Designing a minibinder against a Sulfolobaceae tRNA intron endonuclease domain

The binder covers a stretch of exposed strands and neighbouring helices on its target, a tRNA intron endonuclease catalytic domain-containing protein from Sulfolobaceae. Aliphatic and aromatic side chains line this surface, with charged ones around its edges. All structures and binding effects described here are inferred by computation, not observed in experiments.

Target sequence: MAENNDIDKFIVINDLKQRGKKGRISGKYIYLESGNRKYIIKTINENNKVNIREIEDFVSFSSKIDKESVIAIVDKYGDVSYYFLSEIKLNKKGE

Starting binder, 63 residues: GIEDLELTFRPVEPKKGEPPTPEVKIVDFPDPDGYTVRVDQTPPANPDDSFIFSDLRITVTEN

Modelled complex:
């Protein structure tokens, strides 16, 4: 099973192509323009751990470049599901 | 700290005989007793985004 982030990005690119969409890999993320929307996509394999810092960095970066932040989850079968990630909130109560 | 937590994102498998529903659940893996992770899923705000299943809001609370 491919656990390499580059392989997961390829899986997502192919899944987007099957949906009639052309994504472009650039560095950490996939960029997609579809309709009048501009998306930035973070690929996550369901078997990989992701630091909260990486998620915060992604949401912050997507906001700075005015693109819709999307998480693409590659499951154990190689299928891809897509989710907007509109907010991550950290509550440090109890300190 | 809280920003060093690692999360695993897993789509929920459909029950046998039911259509697939790509719900997501998050599994916190090094320190489950010190934190609570909540994921709220709502329909996407933009109707043009039919390939997007839901809009996620993630809350991580230090217990």
């Amino acid at each position: 099973m491919a656990e390499n982030n580059d392989i997961d990005k390829f899986i997502v690119i192919n899944d987007l192509k099957q949906r009639g969409k052309k994504g472009r890999i650039s560095g950490k993320y996939i960029y997609l323009e579809s309709g009048n929307r501009k998306y930035i996509i973070k690929t996550i394999n369901e078997n990989n751990k992701v630091n909260i810092r990486e998620i915060e960095d992604f949401v912050s970066f997507s906001s700075k470049i005015d693109k819709e932040s999307v998480i693409a989850i590659v499951d154990k079968y190689g299928d891809v599901s897509y989710y907007f990630l509109s907010e991550i909130k950290l509550n440090k109560k109890g300190e | 700290g809280i920003e060093d937590l690692e999360l695993t994102f897993r789509p929920v498998e459909p029950k046998k005989g039911e259509p697939p529903t790509p719900e997501v659940k998050i599994v916190d893996f090094p320190d489950p007793d010190g934190y609570t992770v909540r994921v709220d899923q709502t329909p996407p705000a933009n109707p043009d985004d039919s390939f997007i299943f839901s809009d996620l809001r993630i809350t991580v609370t230090e217990n």

Every edit is to the binder and is made on the running best, which begins as this starting design.

1. What do Glu13Arg and Pro22Val do together? Prediction: The design is a better predicted binder. Loop position 13 gives up its salt bridge to target Lys76. On the second strand, Val22 trades proline's backbone hydrogen bond to target Tyr83 for nonpolar contact with target Ile73 and Tyr83, which binder Val24 previously touched. Neither edit can be credited alone, and both enter the running best.

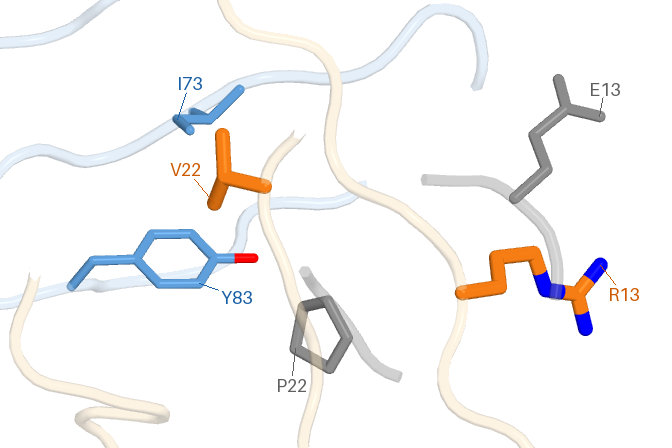
Pro22Val and Glu13Arg with target Ile73 and Tyr83, the old binder overlaid on the new pose, with old side chains gray, new ones orange and target residues blue. The close-ups each come from a single predicted structure, whose polar contacts are dashed; a bond that most other predictions lack is treated as absent in the text.

2. How does Leu56Val, on the fourth strand, affect binding? Prediction: Predicted binding is essentially unchanged. Valine still lies against target Tyr83 and pairs its backbone with target Phe84 and Ser86, although one further hydrogen bond to Ser86 goes. A shorter hydrophobic side chain seems sufficient. The running best keeps leucine.

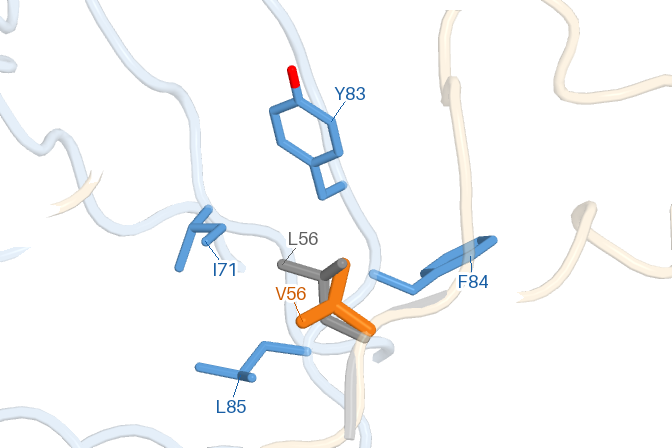
Leu56Val with target Ile71, Tyr83, Phe84 and Leu85.

3. What follows from Leu7Glu and Pro11Tyr on the first strand? Prediction: This is a poorer predicted binder. Glu7 keeps the backbone pairing with target Val50, but puts a charge against hydrophobic target Ile52. Tyr11 leaves proline's contacts with target Glu46 and Ile73 for target Ser81. Either change could be costly, and neither is kept.

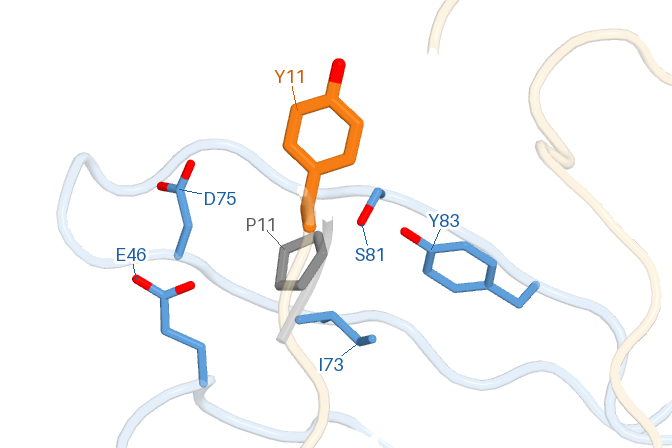
Pro11Tyr with target Glu46, Ile73, Asp75, Ser81 and Tyr83.

4. How does the design fare with Asp49Glu and Leu56Glu? Prediction: Predicted binding is greatly reduced, and both edits are dropped. In its loop, Glu49 retains the salt bridge to target Arg37 and the hydrogen bond to target Tyr39. Glu56, however, loses the contact with target Tyr83 and the backbone pairing with target Phe84 and Ser86. A charge in this hydrophobic spot is the likelier cause, though it is not tested alone.

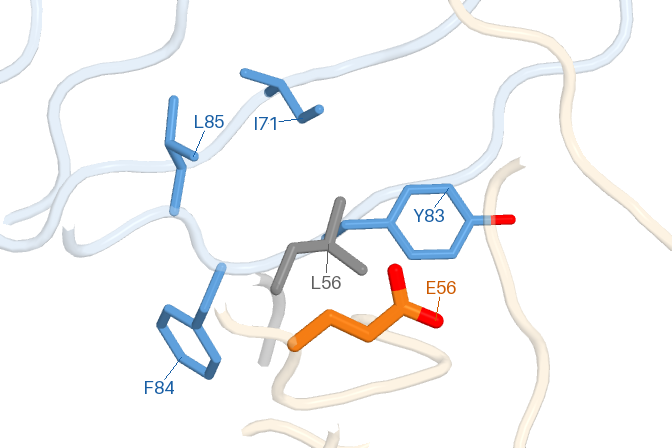
Leu56Glu with target Ile71, Tyr83, Phe84 and Leu85.

5. What is the effect of Arg10Ala on the first strand? Prediction: There is no appreciable change in predicted binding. Arginine and alanine both only graze target Glu46, so the positive charge appears to contribute little. The running best stands.

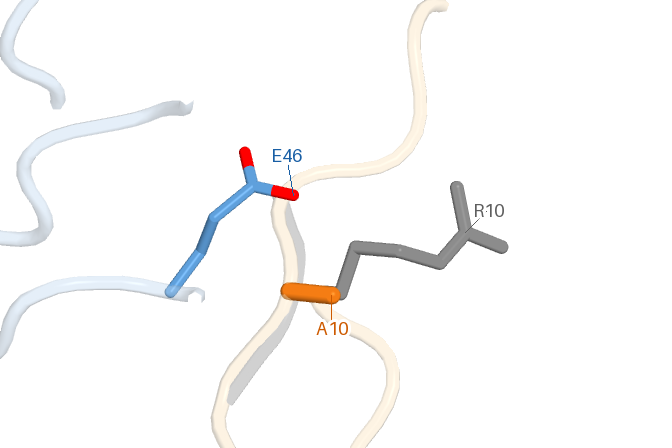
Arg10Ala with target Glu46.

6. What happens with Val22Ala? Prediction: Predicted binding stays about level. Alanine still meets target Tyr83 but no longer reaches target Ile73, while binder Thr21 gains a backbone hydrogen bond to Tyr83. Valine stays, although its extra bulk seems dispensable.

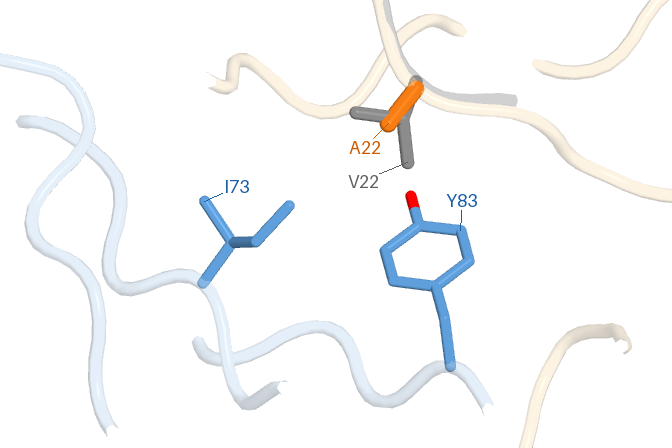
Val22Ala with target Ile73 and Tyr83.

7. How does Glu6Pro, in the N-terminal loop, change things? Prediction: The design is neither a better nor a poorer predicted binder. Proline keeps the contact with target Lys49 and loses the one with target Asn51. This loop apparently accepts a rigid, uncharged residue here. The edit is not carried forward.

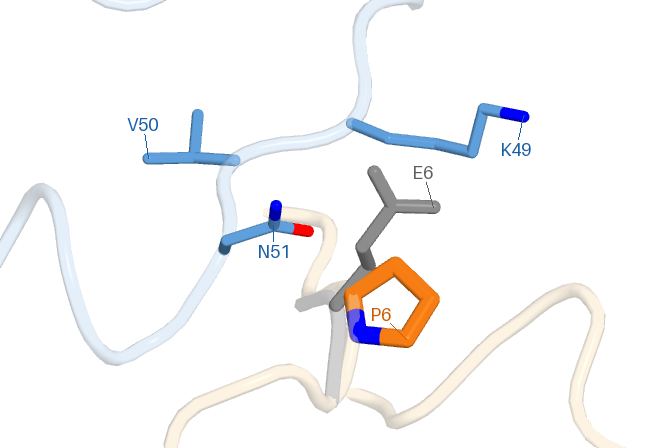
Glu6Pro with target Lys49, Val50 and Asn51.

8. What comes of Val27Leu, Phe51Met and Arg57Glu? Prediction: Predicted binding is reduced. Loop residue 27 touches target Lys49 as before. In another loop, Met51 keeps target Leu16, Lys21 and Tyr82 and adds Arg19, but loses Leu32 and Tyr39, which the aromatic ring reached. On the fourth strand, Glu57 forms a salt bridge with target Lys89 yet sits near the like charge of target Glu87, and neighbouring hydrogen bonds to target Ser86 disappear. The lost ring and the repulsion are both plausible causes. All three edits are set aside.

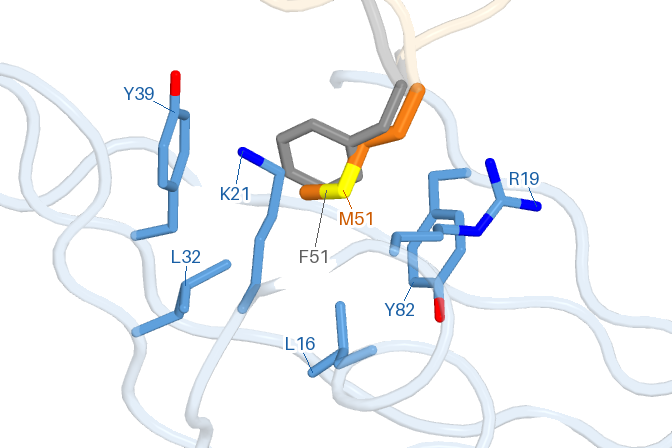
Phe51Met with target Leu16, Arg19, Lys21, Leu32, Tyr39 and Tyr82.

9. Where do Glu6Leu and Ser54Arg leave the design? Prediction: Predicted binding is much the same. Leu6 touches target Lys49 and Asn51, as glutamate does. On the fourth strand, Arg54 keeps the backbone pairing with target Phe84 and adds contact with target Tyr83, but the pair brings no net benefit. Neither joins the running best.

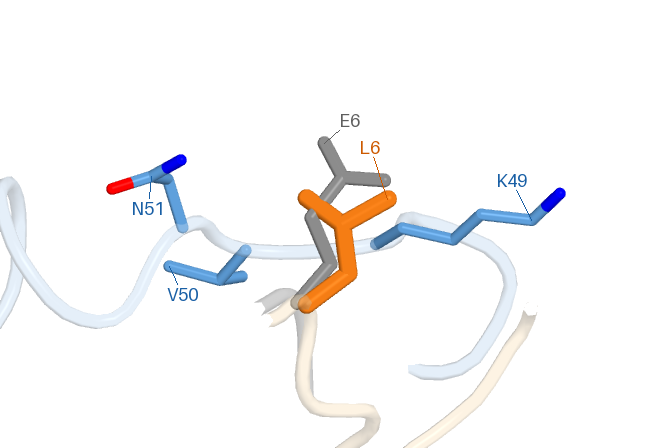
Glu6Leu with target Lys49, Val50 and Asn51.

10. What does Asn63Pro do at the C-terminus? Prediction: It leaves predicted binding effectively unchanged. Both residues merely brush target Lys93, so this side chain probably matters little to the interface. Asparagine remains.

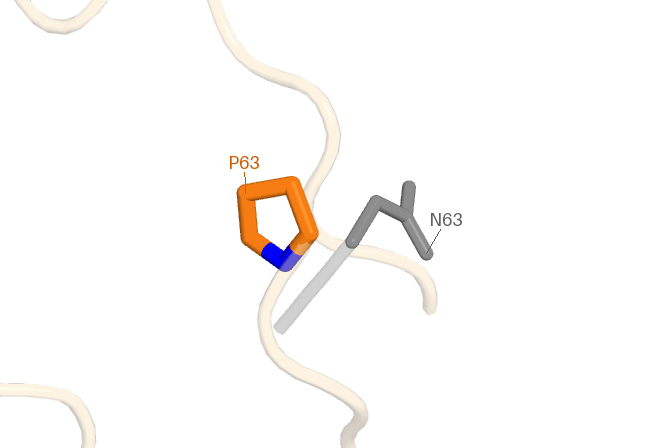
Asn63Pro, with no target residue near enough to be drawn.

11. What results from Glu3Gly, Arg10Ile and Leu56Pro? Prediction: The result is a poorer predicted binder, so none is kept. The binder shifts on the target. Loop residue Gly3 loses contact with target Arg53 and Leu90 and the salt bridge to target Lys92, while Ile10 remains peripheral. Pro56 has no lasting target contact. Proline lacks the amide hydrogen used in strand pairing, which makes it a suspect, though glycine may also loosen the loop.

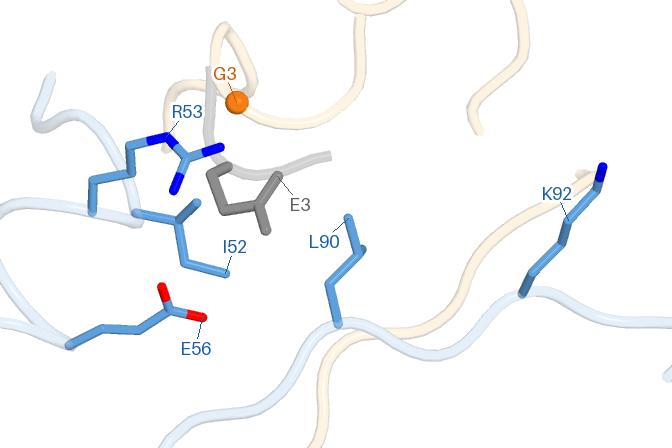
Glu3Gly with target Ile52, Arg53, Glu56, Leu90 and Lys92.

12. How do the loop edits Glu6Asp, Pro14Arg and Phe53Ser play out? Prediction: Predicted binding is improved, and all three enter the running best. The shorter Asp6 forms a salt bridge with target Lys49 and a hydrogen bond with target Asn51, where glutamate only made contact. Position 14 has no persistent target partner before or after. Ser53 loses target Ser81 but keeps its contact with target Tyr83 and its backbone pairing with target Tyr82. The new polar bonds may help, but no edit is isolated.

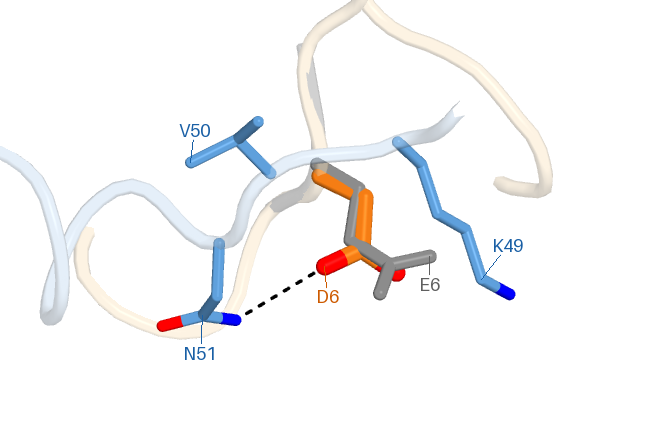
Glu6Asp with target Lys49, Val50 and Asn51.

13. What difference does Leu5Lys make in the N-terminal loop? Prediction: Predicted binding holds roughly steady. Lysine keeps the backbone pairing with target Ile52 but loses leucine's side-chain contact there and a hydrogen bond to target Asn51. Binder Asp6 and Asp28 also lose their salt bridges to target Lys49, which suggests that those bridges are not essential. Leucine stays.

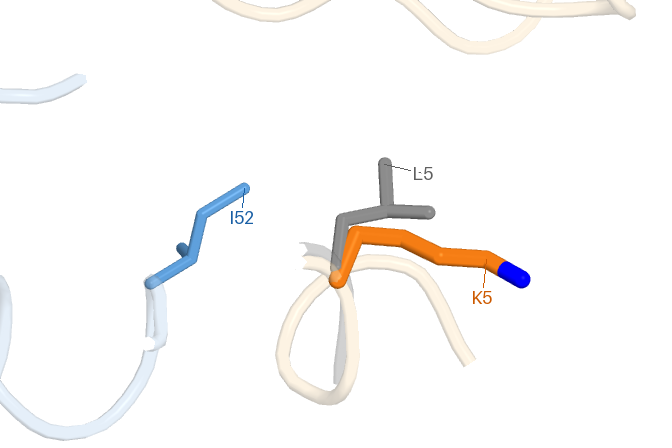
Leu5Lys with target Ile52.

14. What does the charge reversal Glu3Arg bring? Prediction: No real change in predicted binding follows. Glutamate forms a salt bridge with target Lys92 while lying near target Glu56; arginine bridges to Glu56 while lying near Lys92. Each has one attraction and one repulsion, which may explain the tie, and both touch target Leu90. The running best keeps glutamate.

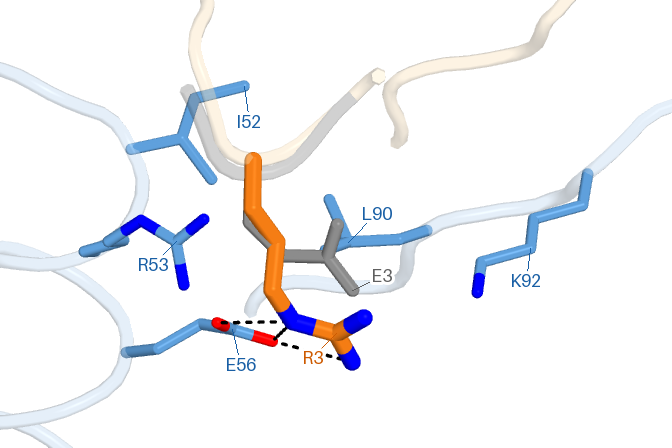
Glu3Arg with target Ile52, Arg53, Glu56, Leu90 and Lys92.

15. How does the design respond to Ser54Phe? Prediction: It becomes a better predicted binder, and the edit is carried forward. Phenylalanine preserves the backbone pairing with target Phe84 and adds contact with target Tyr83, which also gains a hydrogen bond from the backbone of binder Pro20. Arginine reached Tyr83 in trial 9 without a net gain, so the aromatic ring probably suits this tyrosine particularly well.

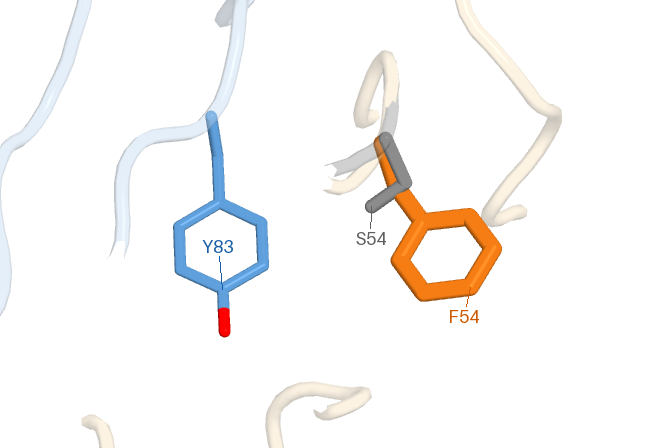
Ser54Phe with target Tyr83.

16. What is the outcome of Phe9Leu with Asp49Ser? Prediction: Predicted binding is about the same. On the first strand, Leu9 keeps target Ile44 but loses Ile55, Ile71 and Ile73. Ser49 gives up the salt bridge to target Arg37 while retaining its hydrogen bond to target Tyr39 and contact with target Phe84. The contacts do not explain why these losses cost so little. Neither edit is adopted.

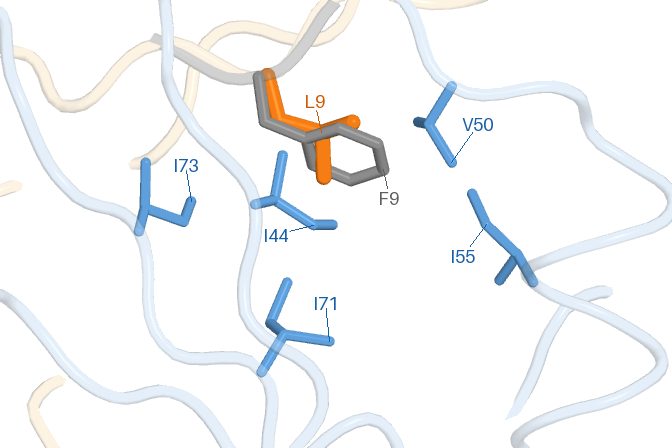
Phe9Leu with target Ile44, Val50, Ile55, Ile71 and Ile73.

17. What happens when Ile2Leu, Glu3His and Phe54Val are combined? Prediction: Predicted binding is reduced, and the running best stands. Leu2 keeps the N-terminal contacts with target Leu90 and Lys92. His3 gains a hydrogen bond to target Glu56 but loses the salt bridge to Lys92 and the backbone pairing with target Arg53. Val54 still touches target Tyr83, though the bond from binder Pro20 is gone. Removing the ring is a plausible cause given trial 15, but histidine may contribute.

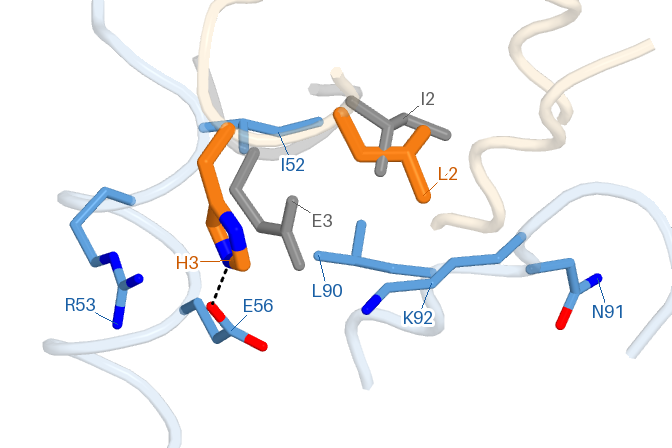
Glu3His and Ile2Leu with target Ile52, Arg53, Glu56, Leu90, Asn91 and Lys92.

18. How do Leu7Glu, Phe9Leu and Arg57Ala fare together? Prediction: They give a poorer predicted binder and are not kept. Glu7 lies against target Ile52 and Ile55, Leu9 again reaches only target Ile44, and Ala57 loses the salt bridge to target Glu87. Trial 16 tolerated both Leu9 and the loss of that bridge. Suspicion therefore falls on placing a carboxylate among isoleucines, as in trial 3, although Leu7Glu is never tested alone.

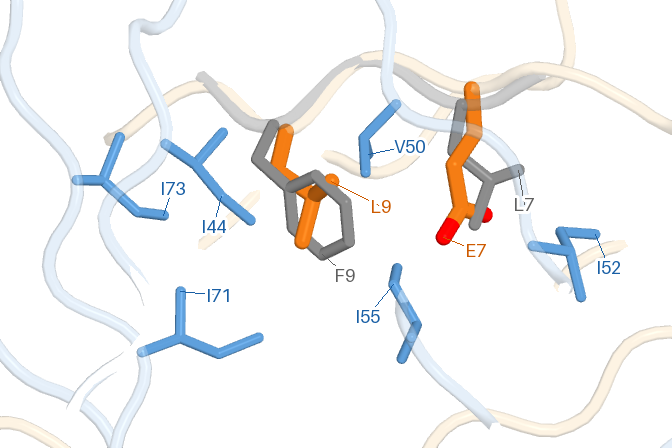
Phe9Leu and Leu7Glu with target Ile44, Val50, Ile52, Ile55, Ile71 and Ile73.

19. What does Asp4Glu do in the N-terminal loop? Prediction: Predicted binding is essentially unchanged. Both acids form a salt bridge with target Arg53 and a backbone hydrogen bond to target Asn51, so either length seems to fit. Aspartate stays.

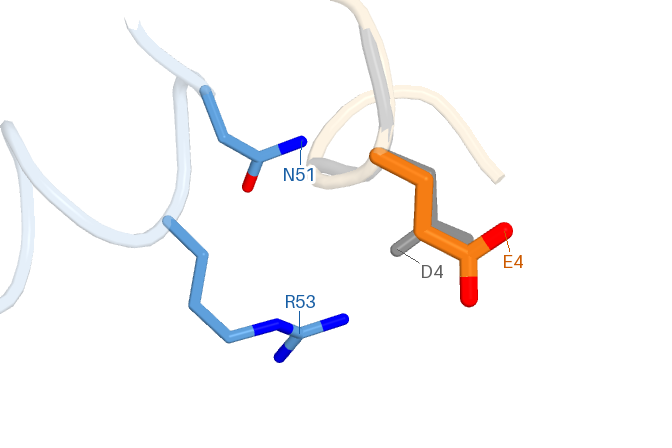
Asp4Glu with target Asn51 and Arg53.

The best design overall comes from trial 15 and carries Glu6Asp, Glu13Arg, Pro14Arg, Pro22Val, Phe53Ser and Ser54Phe. It is a far better predicted binder than the start, and its interface is modelled with confidence.

Final binder: GIEDLDLTFRPVRRKKGEPPTVEVKIVDFPDPDGYTVRVDQTPPANPDDSFISFDLRITVTEN

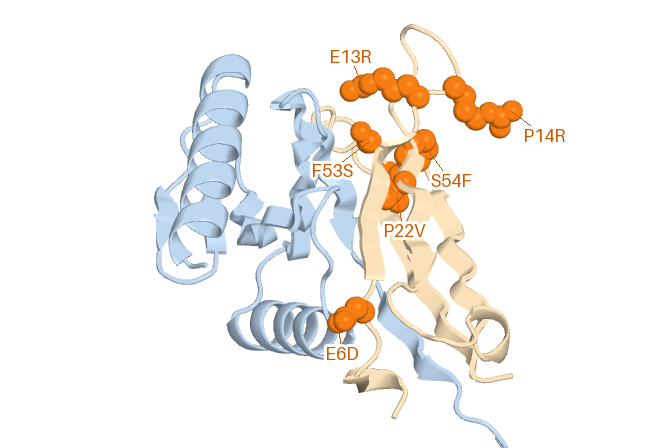
The whole final complex, with the target pale blue, the binder pale orange and side chains that differ from the start as orange spheres.

What does this target want from a binder? The predictions favor backbone pairing along target residues 82 to 91, supplied by binder residues 53 to 62, with further pairing between the binder's N-terminal stretch and target Val50, Ile52 and Arg53. The clearest side-chain preference is phenylalanine at binder position 54, against target Tyr83. The predictions also favor leucine or valine at 56 and, less certainly, leucine at 7 beside target Ile52 and phenylalanine at 51 among target Leu32, Tyr39 and Tyr82. Binder Ile52, Ile58 and Val60 add hydrophobic contacts but remain untested.

At the edges, the favored design places acids at binder positions 4, 6 and 49, facing target Arg53, Lys49 and Arg37, though individual salt bridges often seem expendable. Binder positions 5, 10, 22 and 63 tolerate the single edits tried. The changes to avoid, judging from combined edits with poorer predicted binding, are glutamate at 7 or 56, proline at 56, and loss of the aromatic ring at 51 or 54.